The target is a DUF7344 domain-containing protein.

Target sequence: MNSDTTNAEQGSGDGSLPPNEIFDLLLNRRRRHALYFLSRRVGAVSIEELADGIAHREGTKRPDDRERISTGLHHIHLPKLVEAKVVTYDPATERVERLPACERLDPYLELAETDDLVHSPCPK

Starting minibinder sequence: QEHEEAEEAMRKIIEELIDLLEAYKNEAKESGDDEASPAAEFLKRLIRKARKKLKKLKKKLKQ

Computed backbone of the complex, before any changes:
């Protein structure tokens, strides 16, 4: 009998993400910008959309900067986010989507975003 | 009310961040590195922001 009632506590990332794992996800500025972008979207987004959103937020306009961002997403940031079970990545469509556990990050992201605005050399 | 829930959530976040900061400090002492790490400095900034937000939430409750 594999019902949802017996497996809920055994699932990883079921809204019990510990603070040290949350903070580890937030240490990297580019990873924070990815999470900011995803928090303002509904549904899945492509890696290209995500990389564009990060580039816009960092104020970069050069094509090779977008490619570097995309490479870091593929090899570093998305693997960490998927491992923490806060997003899913579908390699067939190359799309990323928040999981419910990602909502646990939202209060921390709000605090970090305020700090990112203050520490940005190009504030608005 | 939503402010009571937000205040309690922020208190919990501050407690979690302070506990984490203390863990980083203890690791630094045991390794013989007294200088604050970049992660510890970022954590201190988040705690400061969280306390500021908590203060604003408390003011709205008293108004």
């Amino acid at each position: 009998m594999n019902s949802d009632t017996t497996n809920a506590e055994q699932g990883s990332g079921d809204g019990s993400l510990p603070p040290n794992e949350i903070f580890d996800l937030l240490l990297n500025r580019r990873r924070r910008h990815a999470l900011y972008f995803l928090s303002r979207r509904v549904g899945a987004v492509s890696i290209e959309e995500l990389a564009d959103g990060i580039a816009h937020r960092e104020g970069t306009k050069r094509p090779d900067d977008r490619e570097r961002i995309s490479t870091g997403l593929h090899h570093i940031h998305l693997p960490k986010l998927v491992e923490a079970k806060v997003v899913t990545y579908d390699p067939a469509t190359e799309r990323v989507e928040r999981l419910p556990a990602c909502e646990r990050l939202d209060p921390y992201l709000e605090l970090a975003e305020t700090d990112d605005l203050v520490h940005s050399p190009c504030p608005k | 009310q939503e402010h009571e829930e937000a205040e309690e959530a922020m208190r919990k976040i501050i407690e979690e961040l302070i506990d984490l900061l203390e863990a980083y400090k203890n690791e630094a002492k045991e390794s013989g590195d007294d200088e604050a790490s970049p992660a510890a400095e970022f954590l201190k900034r988040l705690i400061r922001k969280a306390r500021k937000k908590l203060k604003k939430l408390k003011k709205k409750l008293k108004q």

All structures and outcomes here are computed predictions, and none has been checked by experiment.

## Trial 1: positions 16 and 50

What happens when the starting binder, the first parent, takes E to V at position 16 and A to Y at position 50?

The modelled interaction gets much weaker, and the variant has no reliable placement on the target. In the parent, E16 on helix 1 rests against target P19, forms a salt bridge with target R104 and hydrogen bonds to target Y108. Valine can make neither polar link. On helix 2, tyrosine may be too large for the spot where binder A50 meets target L111. Either change could be responsible.

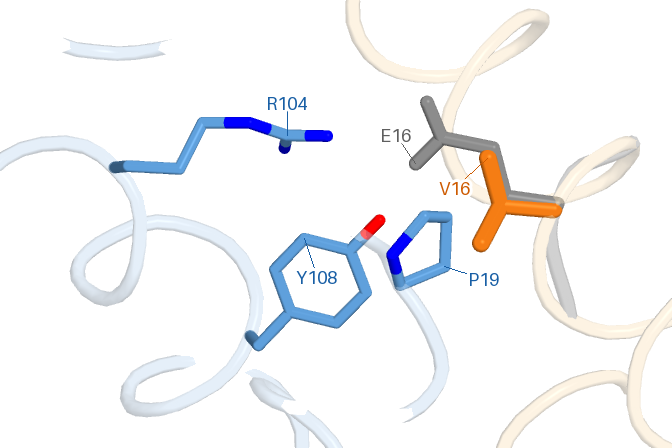
E to V at position 16, laid onto the parent's pose, with the old side chain gray, the new one orange and target P19, R104 and Y108 blue. Each close-up shows one of several predicted models, with close polar atoms joined by dashes; the text follows the consensus of the predictions, so the two can differ.

## Trial 2: positions 16 and 46

How does the parent respond to E to Y at position 16 with L to V at position 46?

The result is a far weaker modelled interaction, with no dependable bound structure. Binder E16 again gives up the carboxylate that reaches target R104 and Y108. Binder L46 lies on a hydrophobic patch formed by target F23, L111 and A112, which the shorter valine may fail to fill.

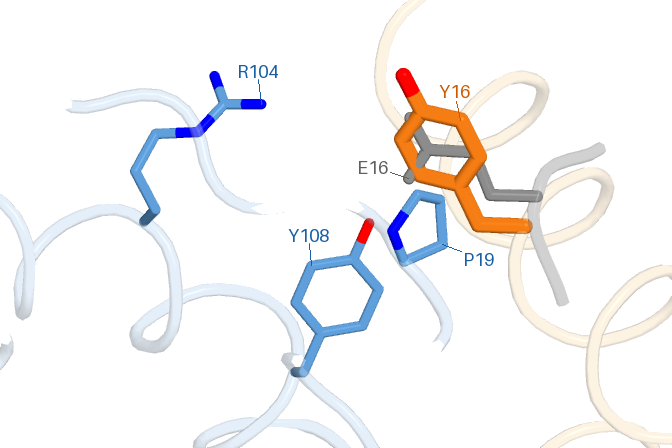
E to Y at position 16, beside target P19, R104 and Y108.

## Trial 3: positions 13, 20 and 49

What follows from I to F at position 13, L to F at position 20 and K to L at position 49?

The modelled interaction weakens. Binder F13 keeps target Y108 but trades P107 for F23, binder F20 adds target L27, and binder L49 trades target T114 for L111. Elsewhere, binder E16 loses its links to target R104 and Y108, and binder F42 leaves target F23. The new rings may crowd the area around target F23 and displace their neighbours.

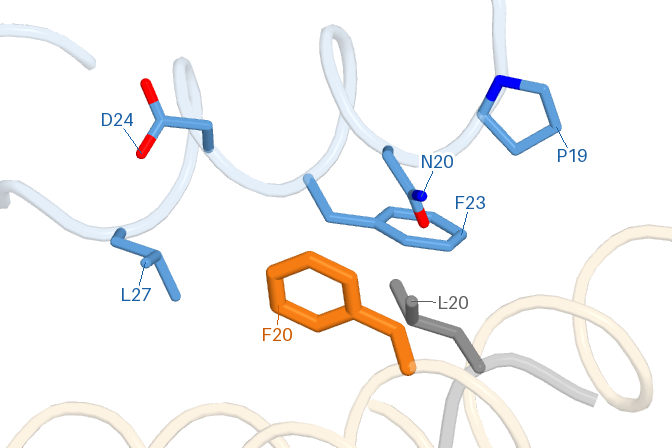
L to F at position 20, among target P19, N20, F23 and L27.

## Trial 4: positions 17, 43, 45 and 50

Where do L to I at position 17, L to F at position 43, R to H at position 45 and A to L at position 50 lead?

They leave the modelled interaction much weaker and the binder's position uncertain. In the parent, L17, L43 and A50 touch target Y108, F23 and L111 respectively, while R45 pairs with target D115. Histidine, shorter and mostly uncharged, probably cannot keep that salt bridge, and the added bulk at positions 43 and 50 may also interfere.

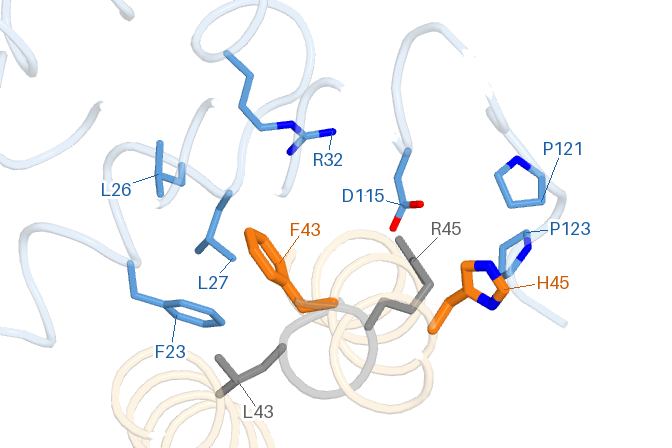
R to H at position 45 and L to F at position 43, with target F23, L27, R32 and D115.

## Trial 5: positions 16, 39, 43 and 49

What comes of E to Y at position 16, A to V at position 39, L to Q at position 43 and K to T at position 49?

The modelled interaction weakens sharply, and no trustworthy complex emerges. Glutamine puts a polar amide where binder L43 covers target F23, a plausible cost. However, binder E16 also loses its charge, A39 grows beside target L27, and K49 is shortened beside target T114 and D115, so the cause stays open.

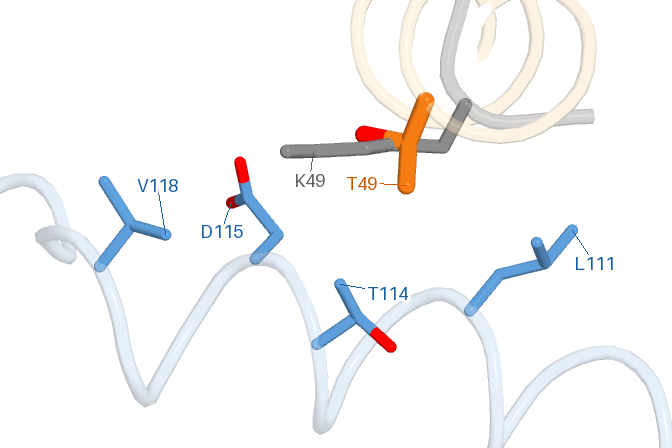
K to T at position 49, near target L111, T114 and D115.

## Trial 6: positions 39 and 45

How do A to F at position 39 and R to K at position 45 play out?

This pair makes the modelled interaction far weaker, without a reliable pose. Binder A39 sits against target L27, where a ring may not fit. Lysine keeps the charge of binder R45 but lacks its reach and its broad hydrogen-bonding group, which may matter for pairing with target D115.

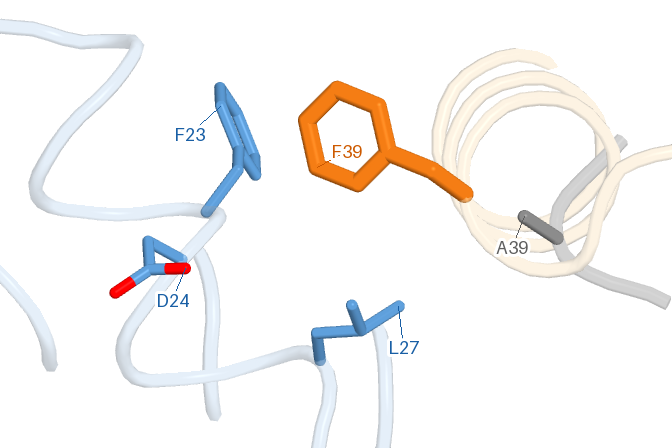
A to F at position 39, next to target F23, D24 and L27.

## Trial 7: positions 20, 24, 46 and 53

What is the effect of L to N at position 20, Y to F at position 24, L to F at position 46 and K to N at position 53?

A much weaker modelled interaction follows, and the new contacts cannot be read with confidence. Binder L20, Y24 and L46 all lean on target F23 in the parent, so these changes alter both the polarity and the shape of that cluster. Asparagine at position 53 also removes the charge that pairs with target E110.

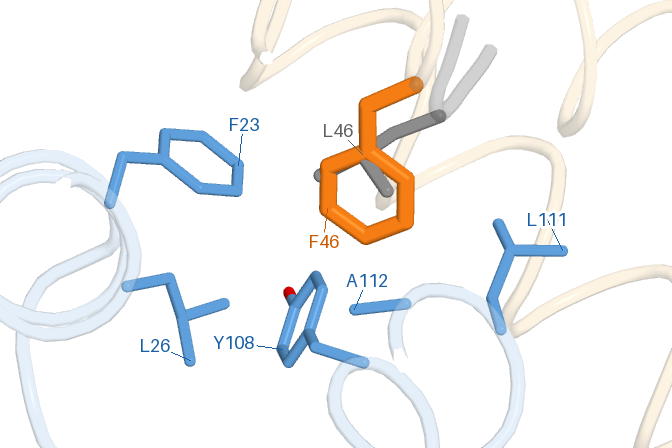
L to F at position 46, with target F23, Y108, L111 and A112.

## Trial 8: positions 13, 46 and 49

What do I to V at position 13, L to Y at position 46 and K to R at position 49 do?

They weaken the modelled interaction greatly, leaving no convincing bound arrangement. Tyrosine brings a ring and a hydroxyl to the nonpolar patch under binder L46, a likely mismatch. Its effect cannot be separated from trimming binder I13 beside target P107 and Y108, or enlarging binder K49 beside target T114 and D115.

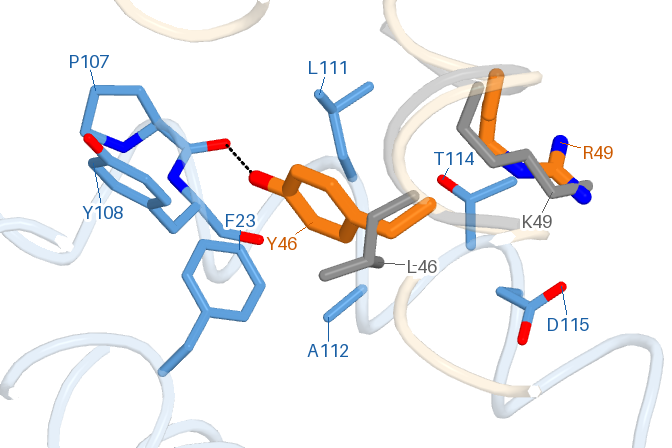
L to Y at position 46 and K to R at position 49, with target F23, L111, A112, T114 and D115.

## Trial 9: positions 13, 16 and 30

How does the binder fare with I to V at position 13, E to N at position 16 and E to R at position 30?

The modelled interaction gets stronger, and this variant becomes the parent. Binder N16 keeps the contact with target P19 and the hydrogen bond to Y108, so the salt bridge to target R104 is dispensable here. Binder V13 holds target Y108 but loses P107, binder M10 leaves target L111, and binder R30 makes no lasting contact. These losses do not explain the gain.

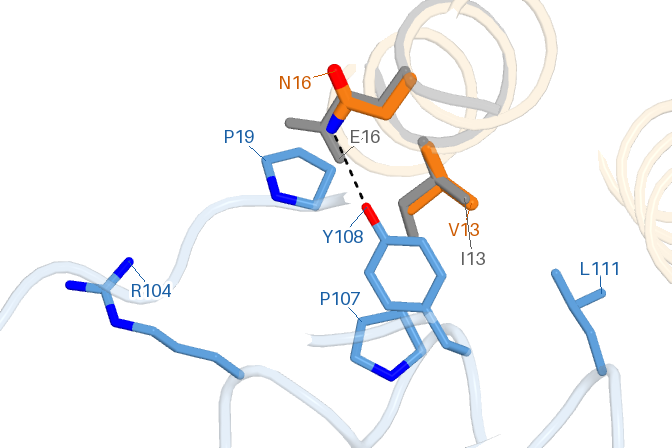
E to N at position 16 and I to V at position 13, with target P19, R104, P107 and Y108.

## Trial 10: positions 20 and 46

What happens to the new parent with L to F at position 20 and L to E at position 46?

Its modelled interaction becomes far weaker, with no dependable placement. Binder L46 rests on target L111 and A112, and burying a charge against them is probably costly. Phenylalanine may also crowd the site where binder L20 meets target P19, N20 and F23.

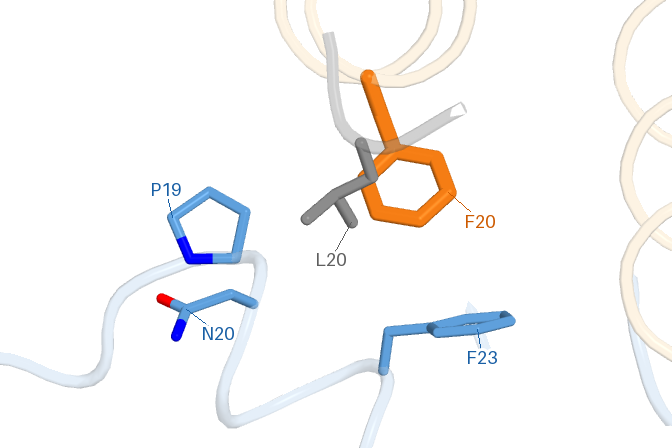
L to F at position 20, laid onto the parent's pose beside target P19, N20 and F23.

## Trial 11: positions 43 and 46

What about L to M at position 43 together with L to W at position 46?

The modelled interaction is much weaker, and the pose is unresolved. Binder L43 contacts target F23, while binder L46 contacts target L111 and A112. Both replacements are hydrophobic, which suggests that shape matters here too, with the large tryptophan a likely misfit.

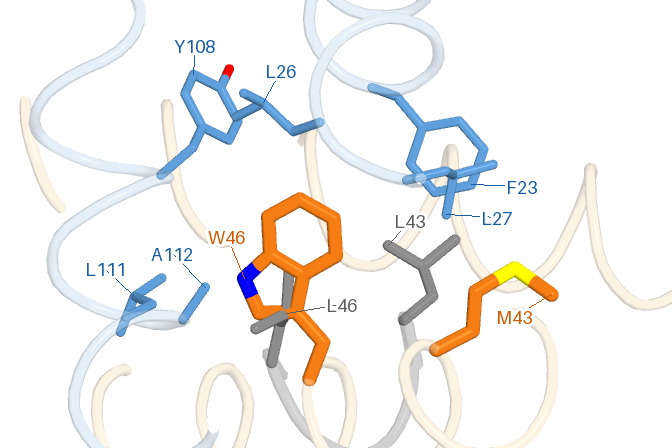
L to W at position 46 and L to M at position 43, among target F23, L27, L111 and A112.

## Trial 12: positions 17, 45 and 53

What results from L to V at position 17, R to E at position 45 and K to H at position 53?

The modelled interaction loses much of its strength, and no reliable complex is predicted. Binder R45 and K53 form salt bridges with target D115 and E110 in the parent. Glutamate would be expected to repel the first acid, and histidine to pair poorly with the second. Valine may also fall short of target Y108, which binder L17 touches.

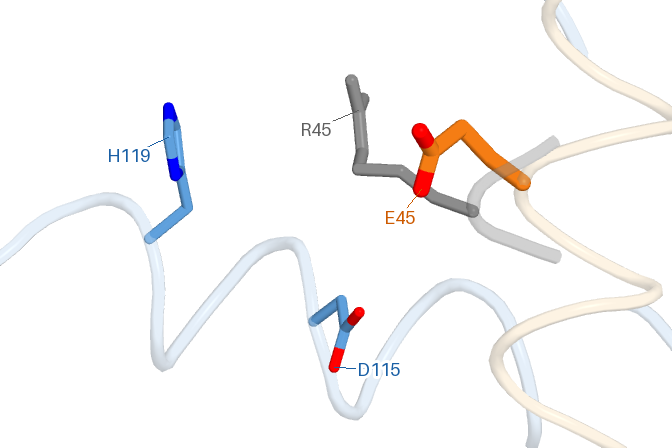
R to E at position 45, with target D115 and H119.

## Trial 13: positions 16, 24 and 53

How do N to L at position 16, Y to R at position 24 and K to F at position 53 affect the design?

Together they give a far weaker modelled interaction and an uncertain pose. Leucine cannot replace the hydrogen bond from binder N16 to target Y108, arginine puts a charge where binder Y24 meets target F23, and phenylalanine cannot form a salt bridge with target E110. Any of these could contribute.

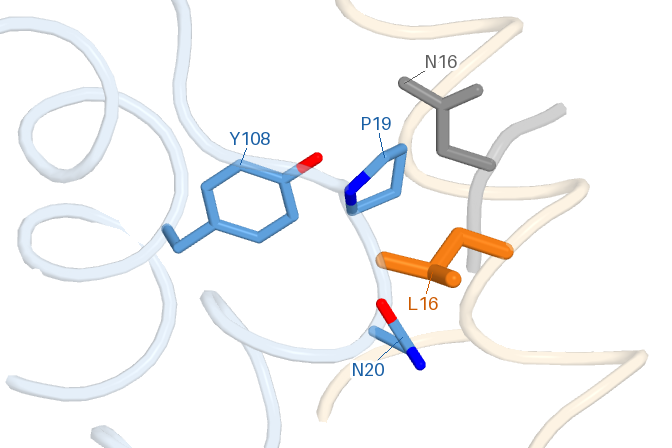
N to L at position 16, near target P19, N20 and Y108.

## Trial 14: positions 20, 38 and 49

Where do L to I at position 20, P to Y at position 38 and K to L at position 49 take the binder?

The modelled interaction strengthens, and all three changes pass into the parent. Binder I20 keeps target P19, N20 and F23, and binder Y38 just grazes target L27. Binder L49 adds target L111 while retaining T114 and D115. Wider hydrophobic coverage may help, as may removing a proline from helix 2, but no change is isolated.

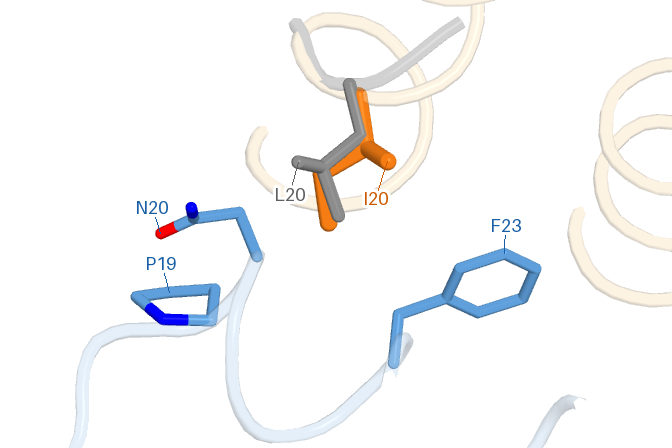
L to I at position 20, with target P19, N20 and F23.

## Trial 15: positions 9 and 40

What comes of A to L at position 9 and A to I at position 40?

The modelled interaction gets stronger, making this the parent. Neither alanine has a steady contact with the target. The longer binder L9 now reaches the nonpolar ring of target P107. Binder I40 still has no steady partner, although nearby Y38 settles onto target L27. The gain could come from either end of the interface.

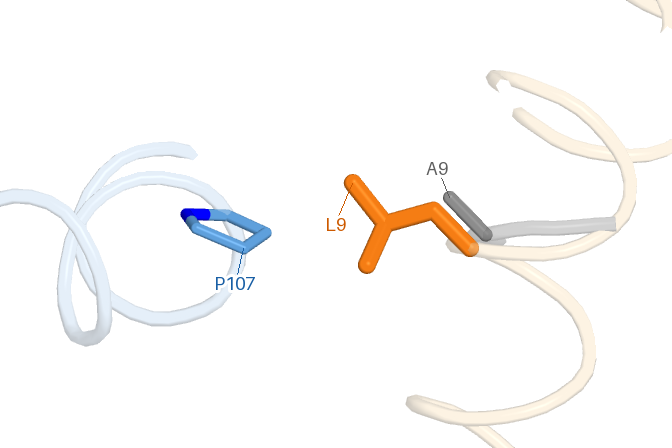
A to L at position 9, beside target P107.

## Trial 16: positions 16, 20 and 45

What follows from N to K at position 16, I to F at position 20 and R to S at position 45?

The modelled interaction turns much weaker. Binder K16 loses the hydrogen bond to target Y108. Binder S45 offers target D115 a hydrogen bond in place of a salt bridge and no longer touches H119. Binder F20 trades target P19 for L27. Helix 1 appears to shift: V13 leaves target P107, L17 moves from target Y108 to F23, and Y24 moves from target F23 to L27.

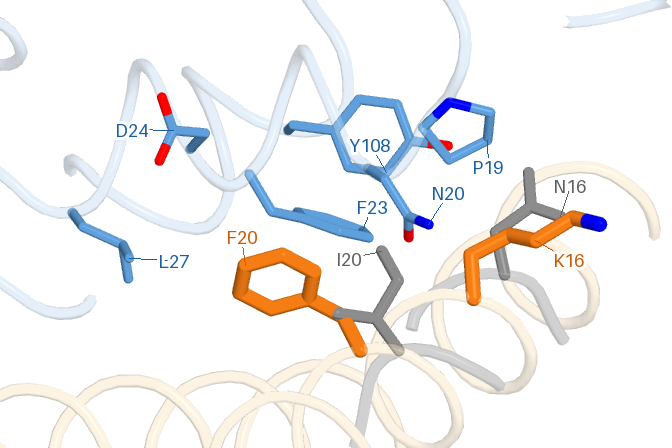
I to F at position 20 and N to K at position 16, with target P19, F23, L27 and Y108.

## Trial 17: positions 18 and 43

How does the parent take I to V at position 18 and L to A at position 43?

The modelled interaction stays about level, and neither change is kept. Binder position 18 has no lasting contact in either form, and A43 still touches target F23. Binder L17 gains target F23, binder A39 gains target L27, and binder F42 exchanges target R32 for L26. These neighbours may make up for the smaller side chain.

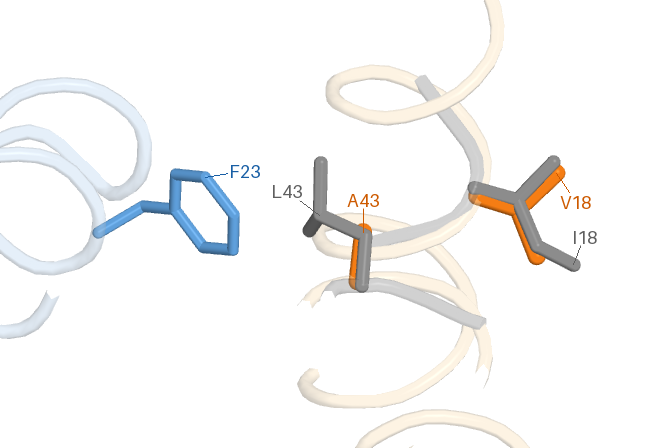
L to A at position 43 and I to V at position 18, with target F23.

## Trial 18: positions 3, 35, 43 and 50

What is the effect of H to L at position 3, E to D at position 35, L to A at position 43 and A to G at position 50?

A stronger modelled interaction results, and the variant becomes the parent. Binder A43 keeps target F23, while G50 only brushes target L111. Binder M10, L17 and A39 gain target L111, F23 and L27 respectively, so smaller side chains may let the helices sit closer to the target. Binder L3 and the loop residue D35 make no steady contact, but indirect effects remain possible.

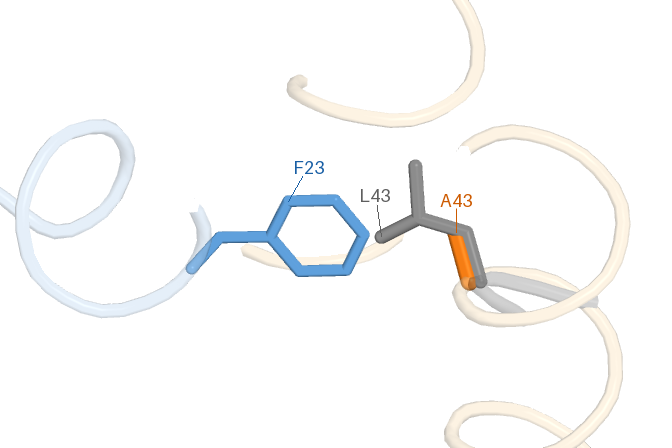
L to A at position 43, next to target F23.

## Trial 19: positions 14 and 31

What happens with I to T at position 14 and S to R at position 31?

The modelled interaction gets far weaker, so the parent stands. Neither binder position has a steady target contact before or after, and the contacts offer no explanation. One possibility is that threonine, more polar than isoleucine, unsettles the binder's own fold.

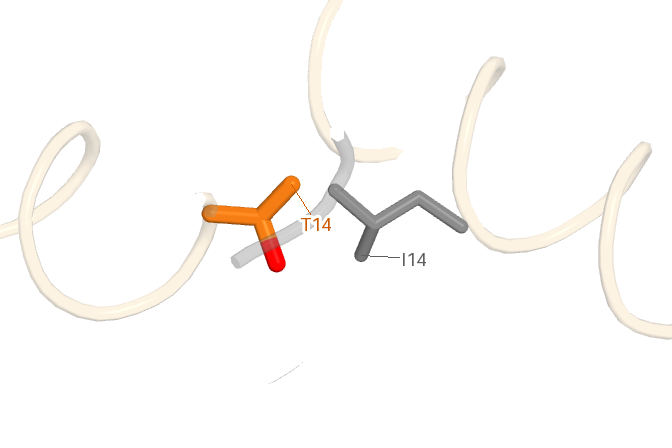
I to T at position 14, with no target residue near enough to draw.

## The resulting design

The best design is the one from trial 18, which also carries the changes from trials 9, 14 and 15. Its modelled interaction is far stronger than that of the starting binder, and its interface is predicted with confidence.

Final sequence: QELEEAEELMRKVIENLIDILEAYKNEAKRSGDDDASYAIEFAKRLIRLGRKKLKKLKKKLKQ

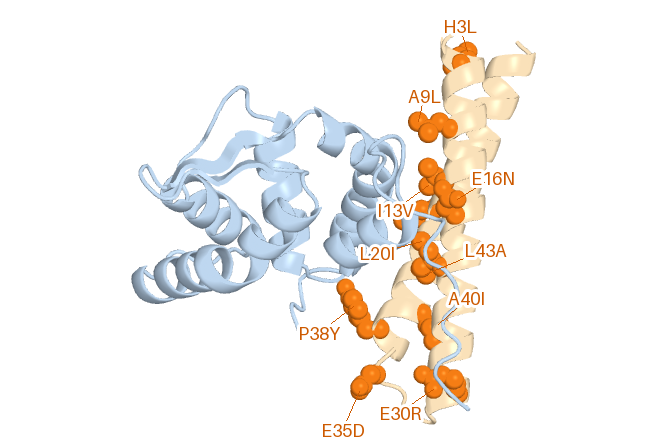
The whole final complex, with the target pale blue, the binder pale orange and side chains that differ from the start as orange spheres.

## What this target wants

The predictions favor a closely fitted hydrophobic face centred on target F23 and L111. On binder helix 1, L9, M10, V13 and L17 supply aliphatic side chains for target P107, Y108 and L111, while I20 and the aromatic Y24 meet target F23. On helix 2, the rings of Y38 and F42 cover target L27, with F42 also reaching target F23, L26 and R32. Binder L46 and L49 share target L111. Small residues are favored at binder positions 39, 43 and 50.

The favored polar contacts are a hydrogen bond from binder N16 to target Y108, and salt bridges from binder R45 to target D115 and from binder K53 to target E110.

The predictions argue against phenylalanine at binder position 20, extra bulk at 39 or 50, and side chains at 16 that give up the hydrogen bond. Every variant replacing binder L17, Y24, R45, L46 or K53 has a much weaker modelled interaction, and for L46 this holds for smaller, aromatic and charged substitutes alike. Because the changes always come in groups, these preferences are inferred from patterns across trials.